Student: The target is a Streptomycetaceae protein from the 4'-phosphopantetheinyl transferase superfamily, and the binder is a 72-residue minibinder.

Target sequence: MPPRRRTDFLTGRSALHRALRAAGLAADAVLCDGPRPLLPEGVSASISHSGGVAVAVAGPWDRFRTLGVDLELSSLPLEAAHLVLRGPETRLLRGAPDAAARRLLTLYSAKEAAFKALSPVIGPELLGLRDIRLEASADGYLAQATRQPGPLLHVSTRQLPQGVLCWAVPQG

Starting binder: MRVRFRSRDSSSALQRVFVYRDDDGRVRSLLIRIAYPDGRYVPVFVERNREILESLLAVFSDDDFRREPEED

A model of the two together, with the target as the first chain:
């Protein structure tokens, strides 16, 4: 009479399982406990769902101490900028209003990816997206926590007509 | 079956995109392999919602990537 609920839940994480296999990592021991997966030793991973799409990234922990991914298939009003951005970061929104709205969504998603990567390392002291500083770079953004020691991340972005995909890895 | 694309301008990372199709030829999933200059690489796996997958694939096919000759 043992319950099978935890086992069935683990096998429902198709995208994460596929990302782990693509990285050459052990996928059999993936557990899901609430909003984040319980990963085998030696694994870093992140998942995101939006608009019926599932996204996962995974890698070996000795090469990627942290990982994050975020998919956004919706819009943010410019009025939400103060919830996402720190004051100096508002200069990243310069330009026409429609381009600024798209950039705000991109910055939001970049910070979400960075937050997912930093949260396991920093812990509960990382409270939200305003605790993450972004700086523009040639290939995306550099991200780091503003008040806690933590790794410097690179966040890559891919624009879609319907939204944006971002992933965060340790800056090498 | 998968088709491979390689990024044309890799300033920090080389990206290859593998397209997996189902038996009727529709895109089922994408694997984006990102290879960093320091020898690290990571897969980003994307599945479900064929319309979104096709949009993402079109981005890789146009300006930033070229199709490689090797196919599954």
């Amino acid at each position: 009479m043992p319950p099978r609920r935890r086992t069935d839940f683990l096998t429902g994480r198709s995208a994460l399982h596929r990302a782990l296999r693509a990285a050459g990592l052990a996928a059999d021991a993936v557990l899901c406990d609430g909003p984040r997966p319980l990963l085998p030793e030696g694994v870093s991973a992140s998942i995101s769902h939006s608009g019926g799409v599932a996204v996962a990234v995974a890698g070996p922990w000795d090469r990627f101490r942290t990982l994050g991914v975020d998919l956004e298939l919706s819009s943010l009003p410019l009025e939400a900028a103060h919830l996402v951005l720190r004051g100096p970061e508002t200069r990243l929104l310069r330009g026409a209003p429609d381009a600024a709205a798209r950039r705000l969504l991109t910055l939001y998603s970049a910070k979400e990816a960075a937050f997912k990567a930093l949260s396991p390392v920093i812990g509960p002291e990382l409270l939200g997206l305003r605790d993450i500083r972004l700086e523009a770079s040639a290939d995306g953004y550099l991200a780091q926590a503003t008040r806690q020691p933590g790794p410097l991340l690179h966040v890559s972005t891919r624009q879609l007509p319907q939204g944006v995909l971002c992933w965060a890895v340790p800056q090498g | 079956m998968r088709v491979r694309f390689r990024s044309r301008d890799s300033s920090s990372a080389l990206q290859r995109v593998f397209v997996y199709r189902d038996d009727d030829g529709r895109v089922r999933s994408l694997l984006i392999r990102i290879a960093y200059p320091d020898g690290r690489y990571v897969p980003v796996f994307v599945e479900r919602n064929r319309e979104i997958l096709e949009s993402l694939l079109a981005v890789f096919s146009d300006d930033d990537f070229r199709r490689e000759p090797e196919e599954d």

Where do they meet?

Tutor: The binder's third strand pairs with the target strand carrying A54 and A56, beside the target helix spanning S14 to A23. Every structure and outcome here is computed, and none is measured.

Student: With E47Y+R48S, would you predict a stronger or weaker binder?

Tutor: Weaker, with no reliable pose. On the third strand, binder E47 hydrogen-bonds to target S14 and the backbones of A15 and A54, while binder R48 only grazes the target. Losing the glutamate is the likelier cause, though the edits aren't separated. The starting design remains the working design.

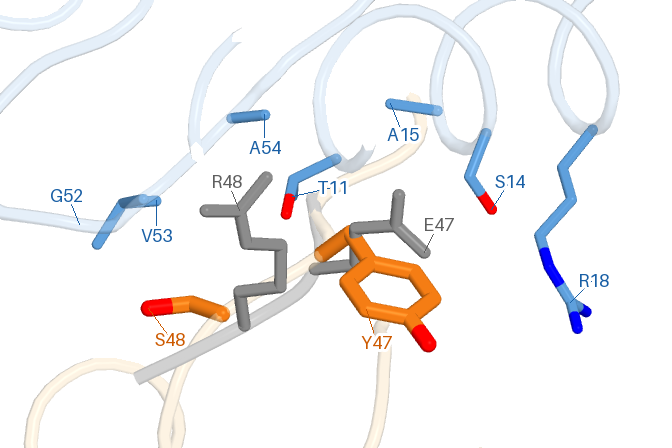
E47Y+R48S near target S14, A15 and A54, with old side chains gray, new ones orange and target residues blue. Each close-up shows one of several predicted models, with close polar atoms joined by dashes; the discussion ignores those that don't recur across predictions.

Student: Is predicted binding lower or higher after Y41S+I52V?

Tutor: Higher, and both edits are kept. Binder position 41 only brushes target F64 either way. In the binder's helix, the smaller valine keeps target V53 and L73 but leaves Q162, and elsewhere binder R33 gains contact with target A22. Neither edit can take sole credit.

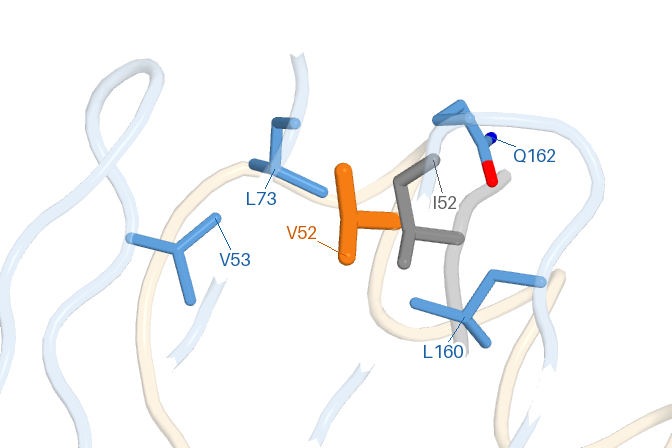
I52V beside target V53, L73 and Q162.

Student: Could A13F give a tighter hold in the model?

Tutor: Yes, a tighter hold, so it joins the working design. The loop alanine has no lasting contact, whereas phenylalanine lies against target R158, plausibly because a broad ring suits arginine's long side chain.

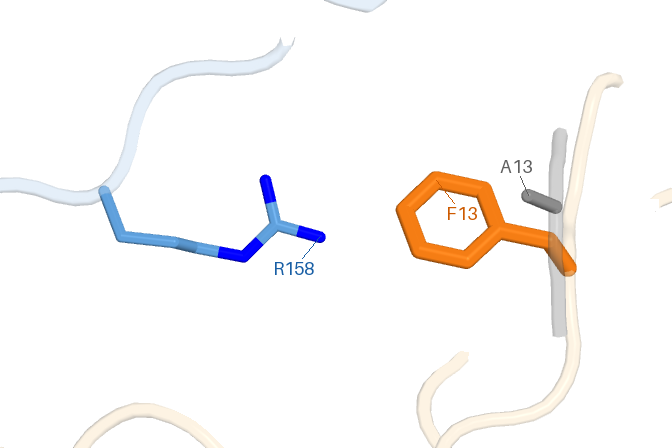
A13F beside target R158.

Student: Is binding predicted to be lost with S11G?

Tutor: No, it's preserved. Glycine gives up the loop serine's hydrogen bond to target D139, so that bond seems dispensable. With no gain, the serine stays.

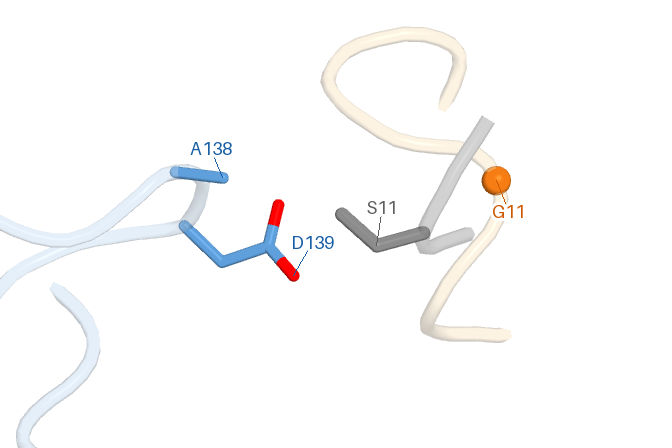
S11G near target A138 and D139.

Student: Would V46I be expected to tighten or loosen the grip?

Tutor: Loosen it, so valine stays. Both residues rest on target V55 in the paired strand, but with isoleucine the binder loses contacts at target R158, F64 and L67. The extra carbon may nudge the binder out of position.

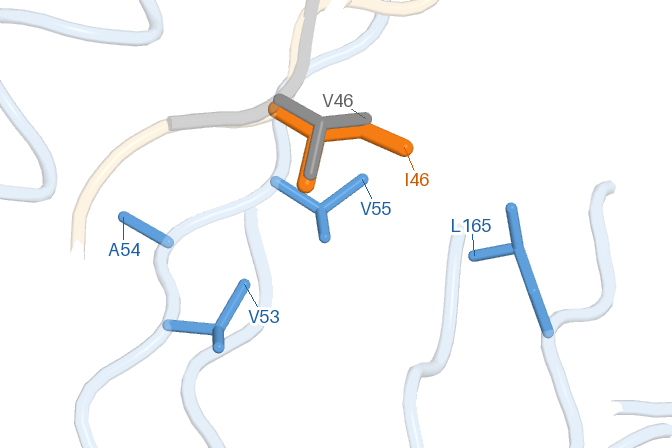
V46I among target V53, V55 and L165.

Student: Does R40Q make a stronger or weaker binder in the predictions?

Tutor: Stronger, and it is carried forward. Glutamine still lies against target R63 and F64, though arginine's hydrogen bonds to the target backbone go. Binder Y36 now bonds to the backbone of target P170, and binder F13 leaves target R158. Removing a positive charge beside target R63 may help, as may making room for Y36.

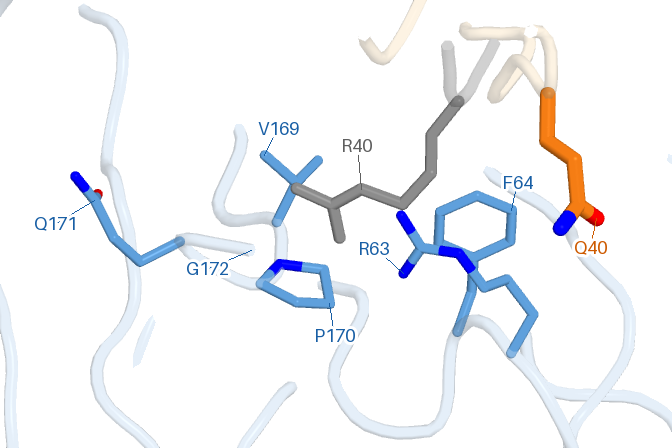
R40Q near target R63, F64 and P170.

Student: After R16I+Y36F, is computed binding lower or higher?

Tutor: Much lower, with no trustworthy pose, and both are dropped. Binder R16 has no steady contact, but Y36, on the second strand, touches target F64, V169 and G172. Phenylalanine lacks the hydroxyl that could bond to target P170, although R16I might also disturb the binder's fold.

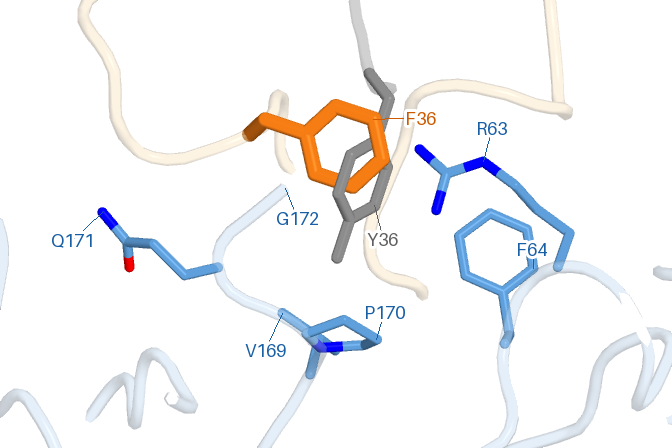
Y36F, laid onto the earlier design's pose, near target F64, V169 and P170.

Student: Could D62S give a tighter predicted hold?

Tutor: No, the hold stays similar, and the edit isn't kept. Neither side chain at this loop position steadily touches the target, and contact shifts elsewhere bring no net gain.

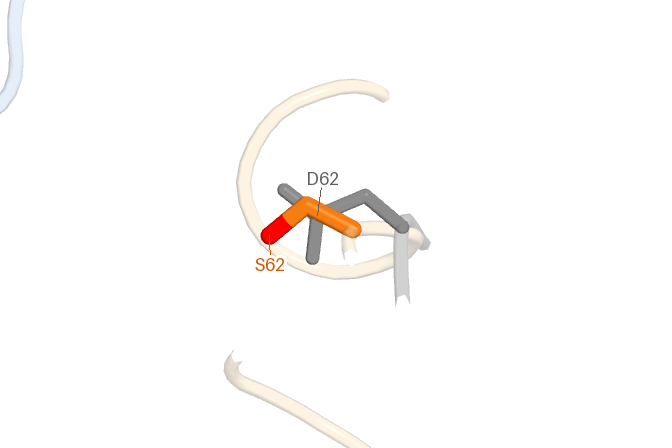
D62S, with no target residue close enough to draw.

Student: Does the model lose binding with Y36E+E51S+V52I?

Tutor: Yes, binding declines sharply and the pose becomes uncertain, so none is kept. Binder E51 only skims target Q162, and isoleucine at 52 was tolerated at the start. That points toward Y36E, which puts a charge where a ring met hydrophobic target F64 and V169, but it isn't isolated.

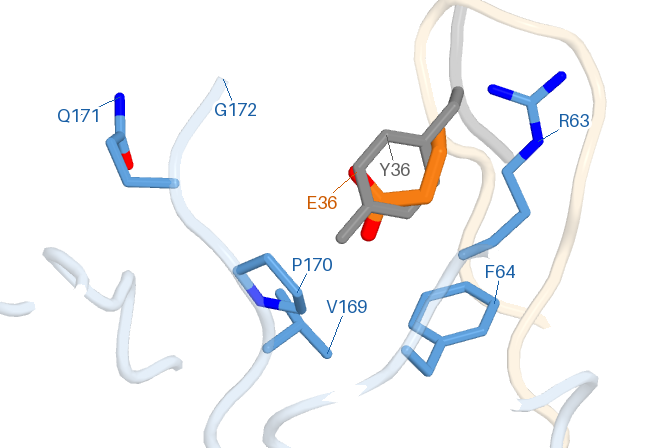
Y36E near target F64, V169 and P170.

Student: Would V59D tighten or loosen the modelled grip?

Tutor: Neither, likely, so valine stays. This helix position goes from a glancing contact to a salt bridge with target R158, while binder Q15 loses its hydrogen bond to that arginine. The gain may be offset by that loss or by the cost of stripping water from the charges.

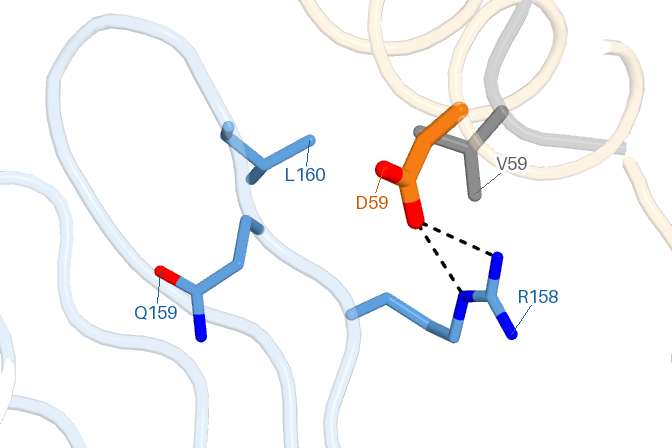
V59D beside target R158, Q159 and L160.

Student: Would you predict a stronger or weaker binder with R33E+V59T?

Tutor: Neither; comparable to before, and the working design is unchanged. Glutamate drops binder R33's hydrogen bond and packing with target A22, while threonine, like valine, hardly reaches the target. R33's contacts appear optional.

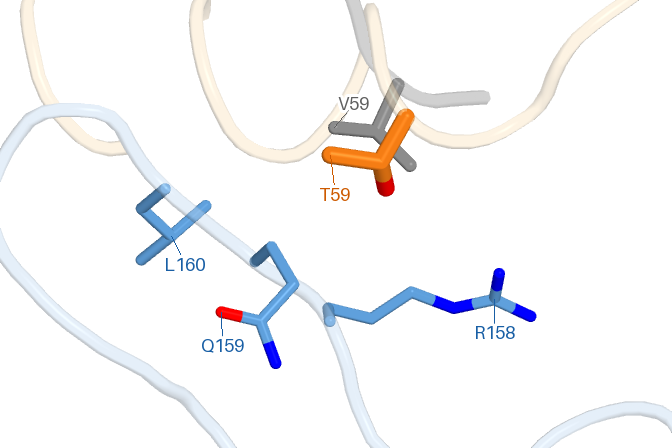
V59T near target R158, Q159 and L160.

Student: Is expected binding lower or higher after E47K?

Tutor: Far lower, with no dependable pose, so glutamate stays. It sits against target S14 and A15 and hydrogen-bonds to the A15 backbone. Lysine cannot accept such a bond and brings positive charge near target R13 and R18. Together with the tyrosine trial, this suggests the site prefers a carboxylate.

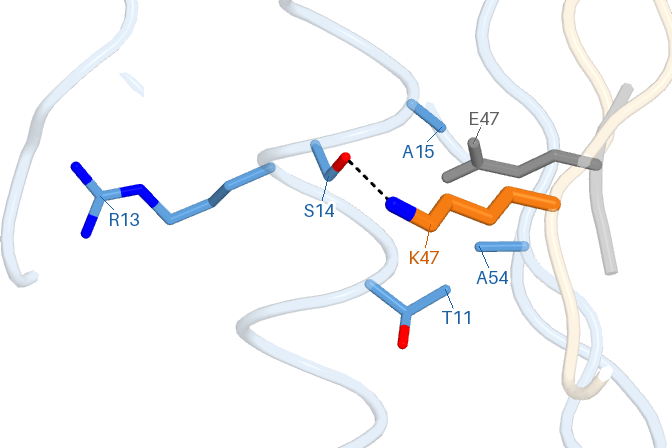
E47K near target R13, S14 and A15.

Student: Could P43N+E51H tighten the hold in the model?

Tutor: No, a looser hold, and both are dropped. Asparagine keeps proline's contacts with target A22 and A23, and its backbone NH, which proline lacks, allows a hydrogen bond to target A58. Binder position 51 remains peripheral. However, binder Y36 loses its bond to target P170, which may outweigh the gain.

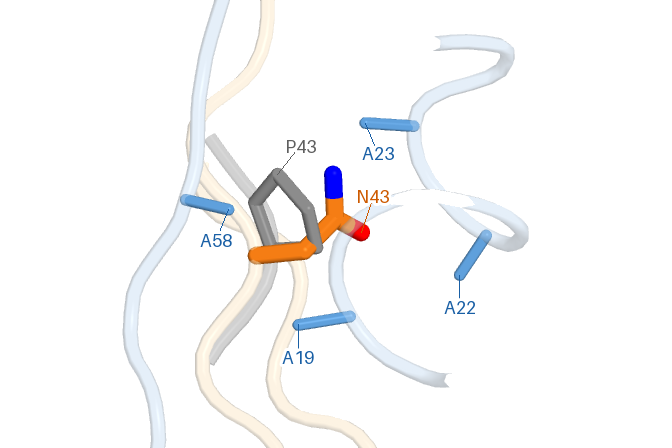
P43N beside target A22, A23 and A58.

Student: Is predicted binding lost with S41D+N49L+L56M?

Tutor: Yes, it declines steeply, so none is kept. Binder position 41 still only brushes target F64. Leucine at 49 loses the loop's contacts with target G51 and V53. Methionine at 56 keeps target L160 but loses R158 and L165, and binder Y36's bond to target P170 disappears. The blame can't be apportioned.

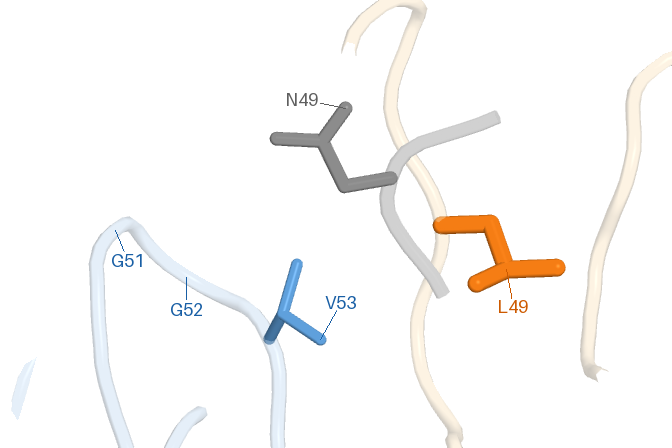
N49L near target G51, G52 and V53.

Student: Would Y36L tighten or loosen the computed grip?

Tutor: Loosen it, so tyrosine stays. Leucine keeps target F64 but loses V169, G172 and the hydrogen bond to P170. This edit stands alone, and suggests that hydrophobicity cannot replace tyrosine's reach and hydroxyl.

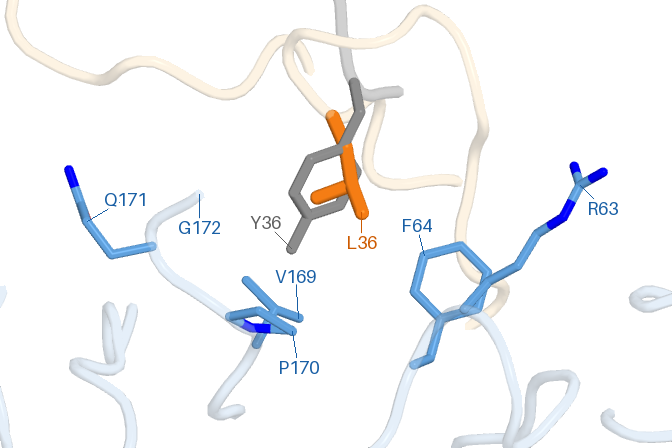
Y36L near target F64, V169, P170 and G172.

Student: With P43Y+R48G+S55D, is the predicted binder stronger or weaker?

Tutor: Stronger, and all three are kept. Tyrosine rests on target A22 and A23 and makes the backbone bond to A58. Asparagine made that bond too, so it alone can't guarantee a gain. Glycine at 48 makes little contact, but its flexibility may let binder N49 form its new backbone bond with target G52. Aspartate at 55 trades a hydrogen bond to target Q162 for packing on P161. The credit belongs to the set.

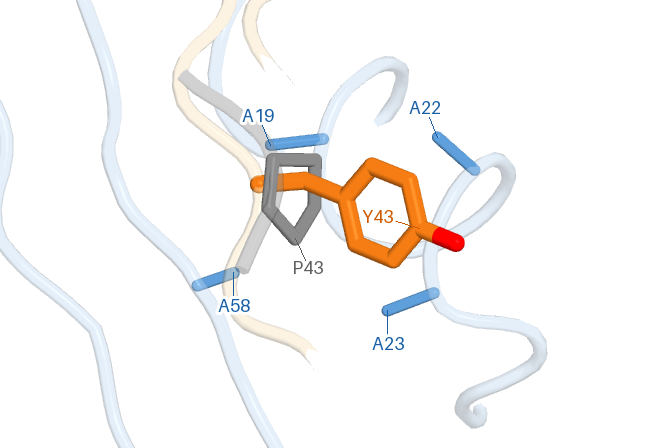
P43Y beside target A22, A23 and A58.

Student: Which design is best overall?

Tutor: This last one, carrying A13F+R40Q+Y41S+P43Y+R48G+I52V+S55D. It is predicted to bind far better than the start, with a confidently modelled interface.

Final binder: MRVRFRSRDSSSFLQRVFVYRDDDGRVRSLLIRIAYPDGQSVYVFVEGNREVLEDLLAVFSDDDFRREPEED

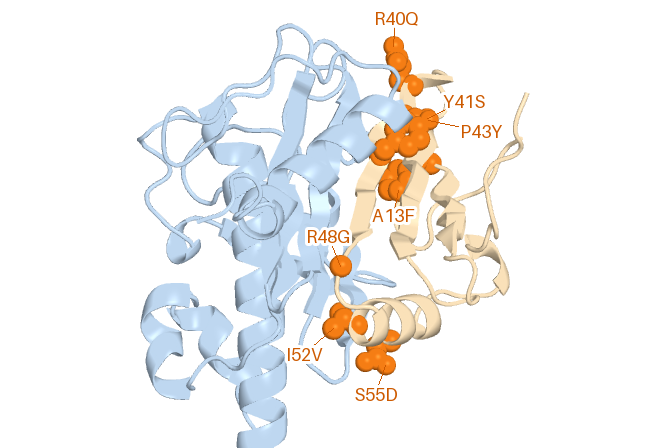
The final complex, with the target pale blue, the binder pale orange and side chains that differ from the start as orange spheres.

Student: So what does this target want from a binder?

Tutor: The predictions favor an extended strand pairing, with binder positions 43, 45, 47 and 49 bonding to the backbone of target A58, A56, A54 and G52. They favor compact valine at 46, glutamate at 47 near target S14 and R18, tyrosine at 36 reaching target F64 and P170, and glutamine over arginine at 40. Phenylalanine at 13 helps, though it ends up against target V169, so its partner is uncertain.

Hydrophobic binder residues fill out the modelled interface: V42, V44 and F45 along the strand, I32 and I34 on target W167, and V52 and L56 from the helix. Tyrosine at 43 is supported only alongside its companion edits.

The predictions argue against lysine at 47, isoleucine at 46 and replacing Y36, and the edits tried at 11, 33, 59 and 62 offer little.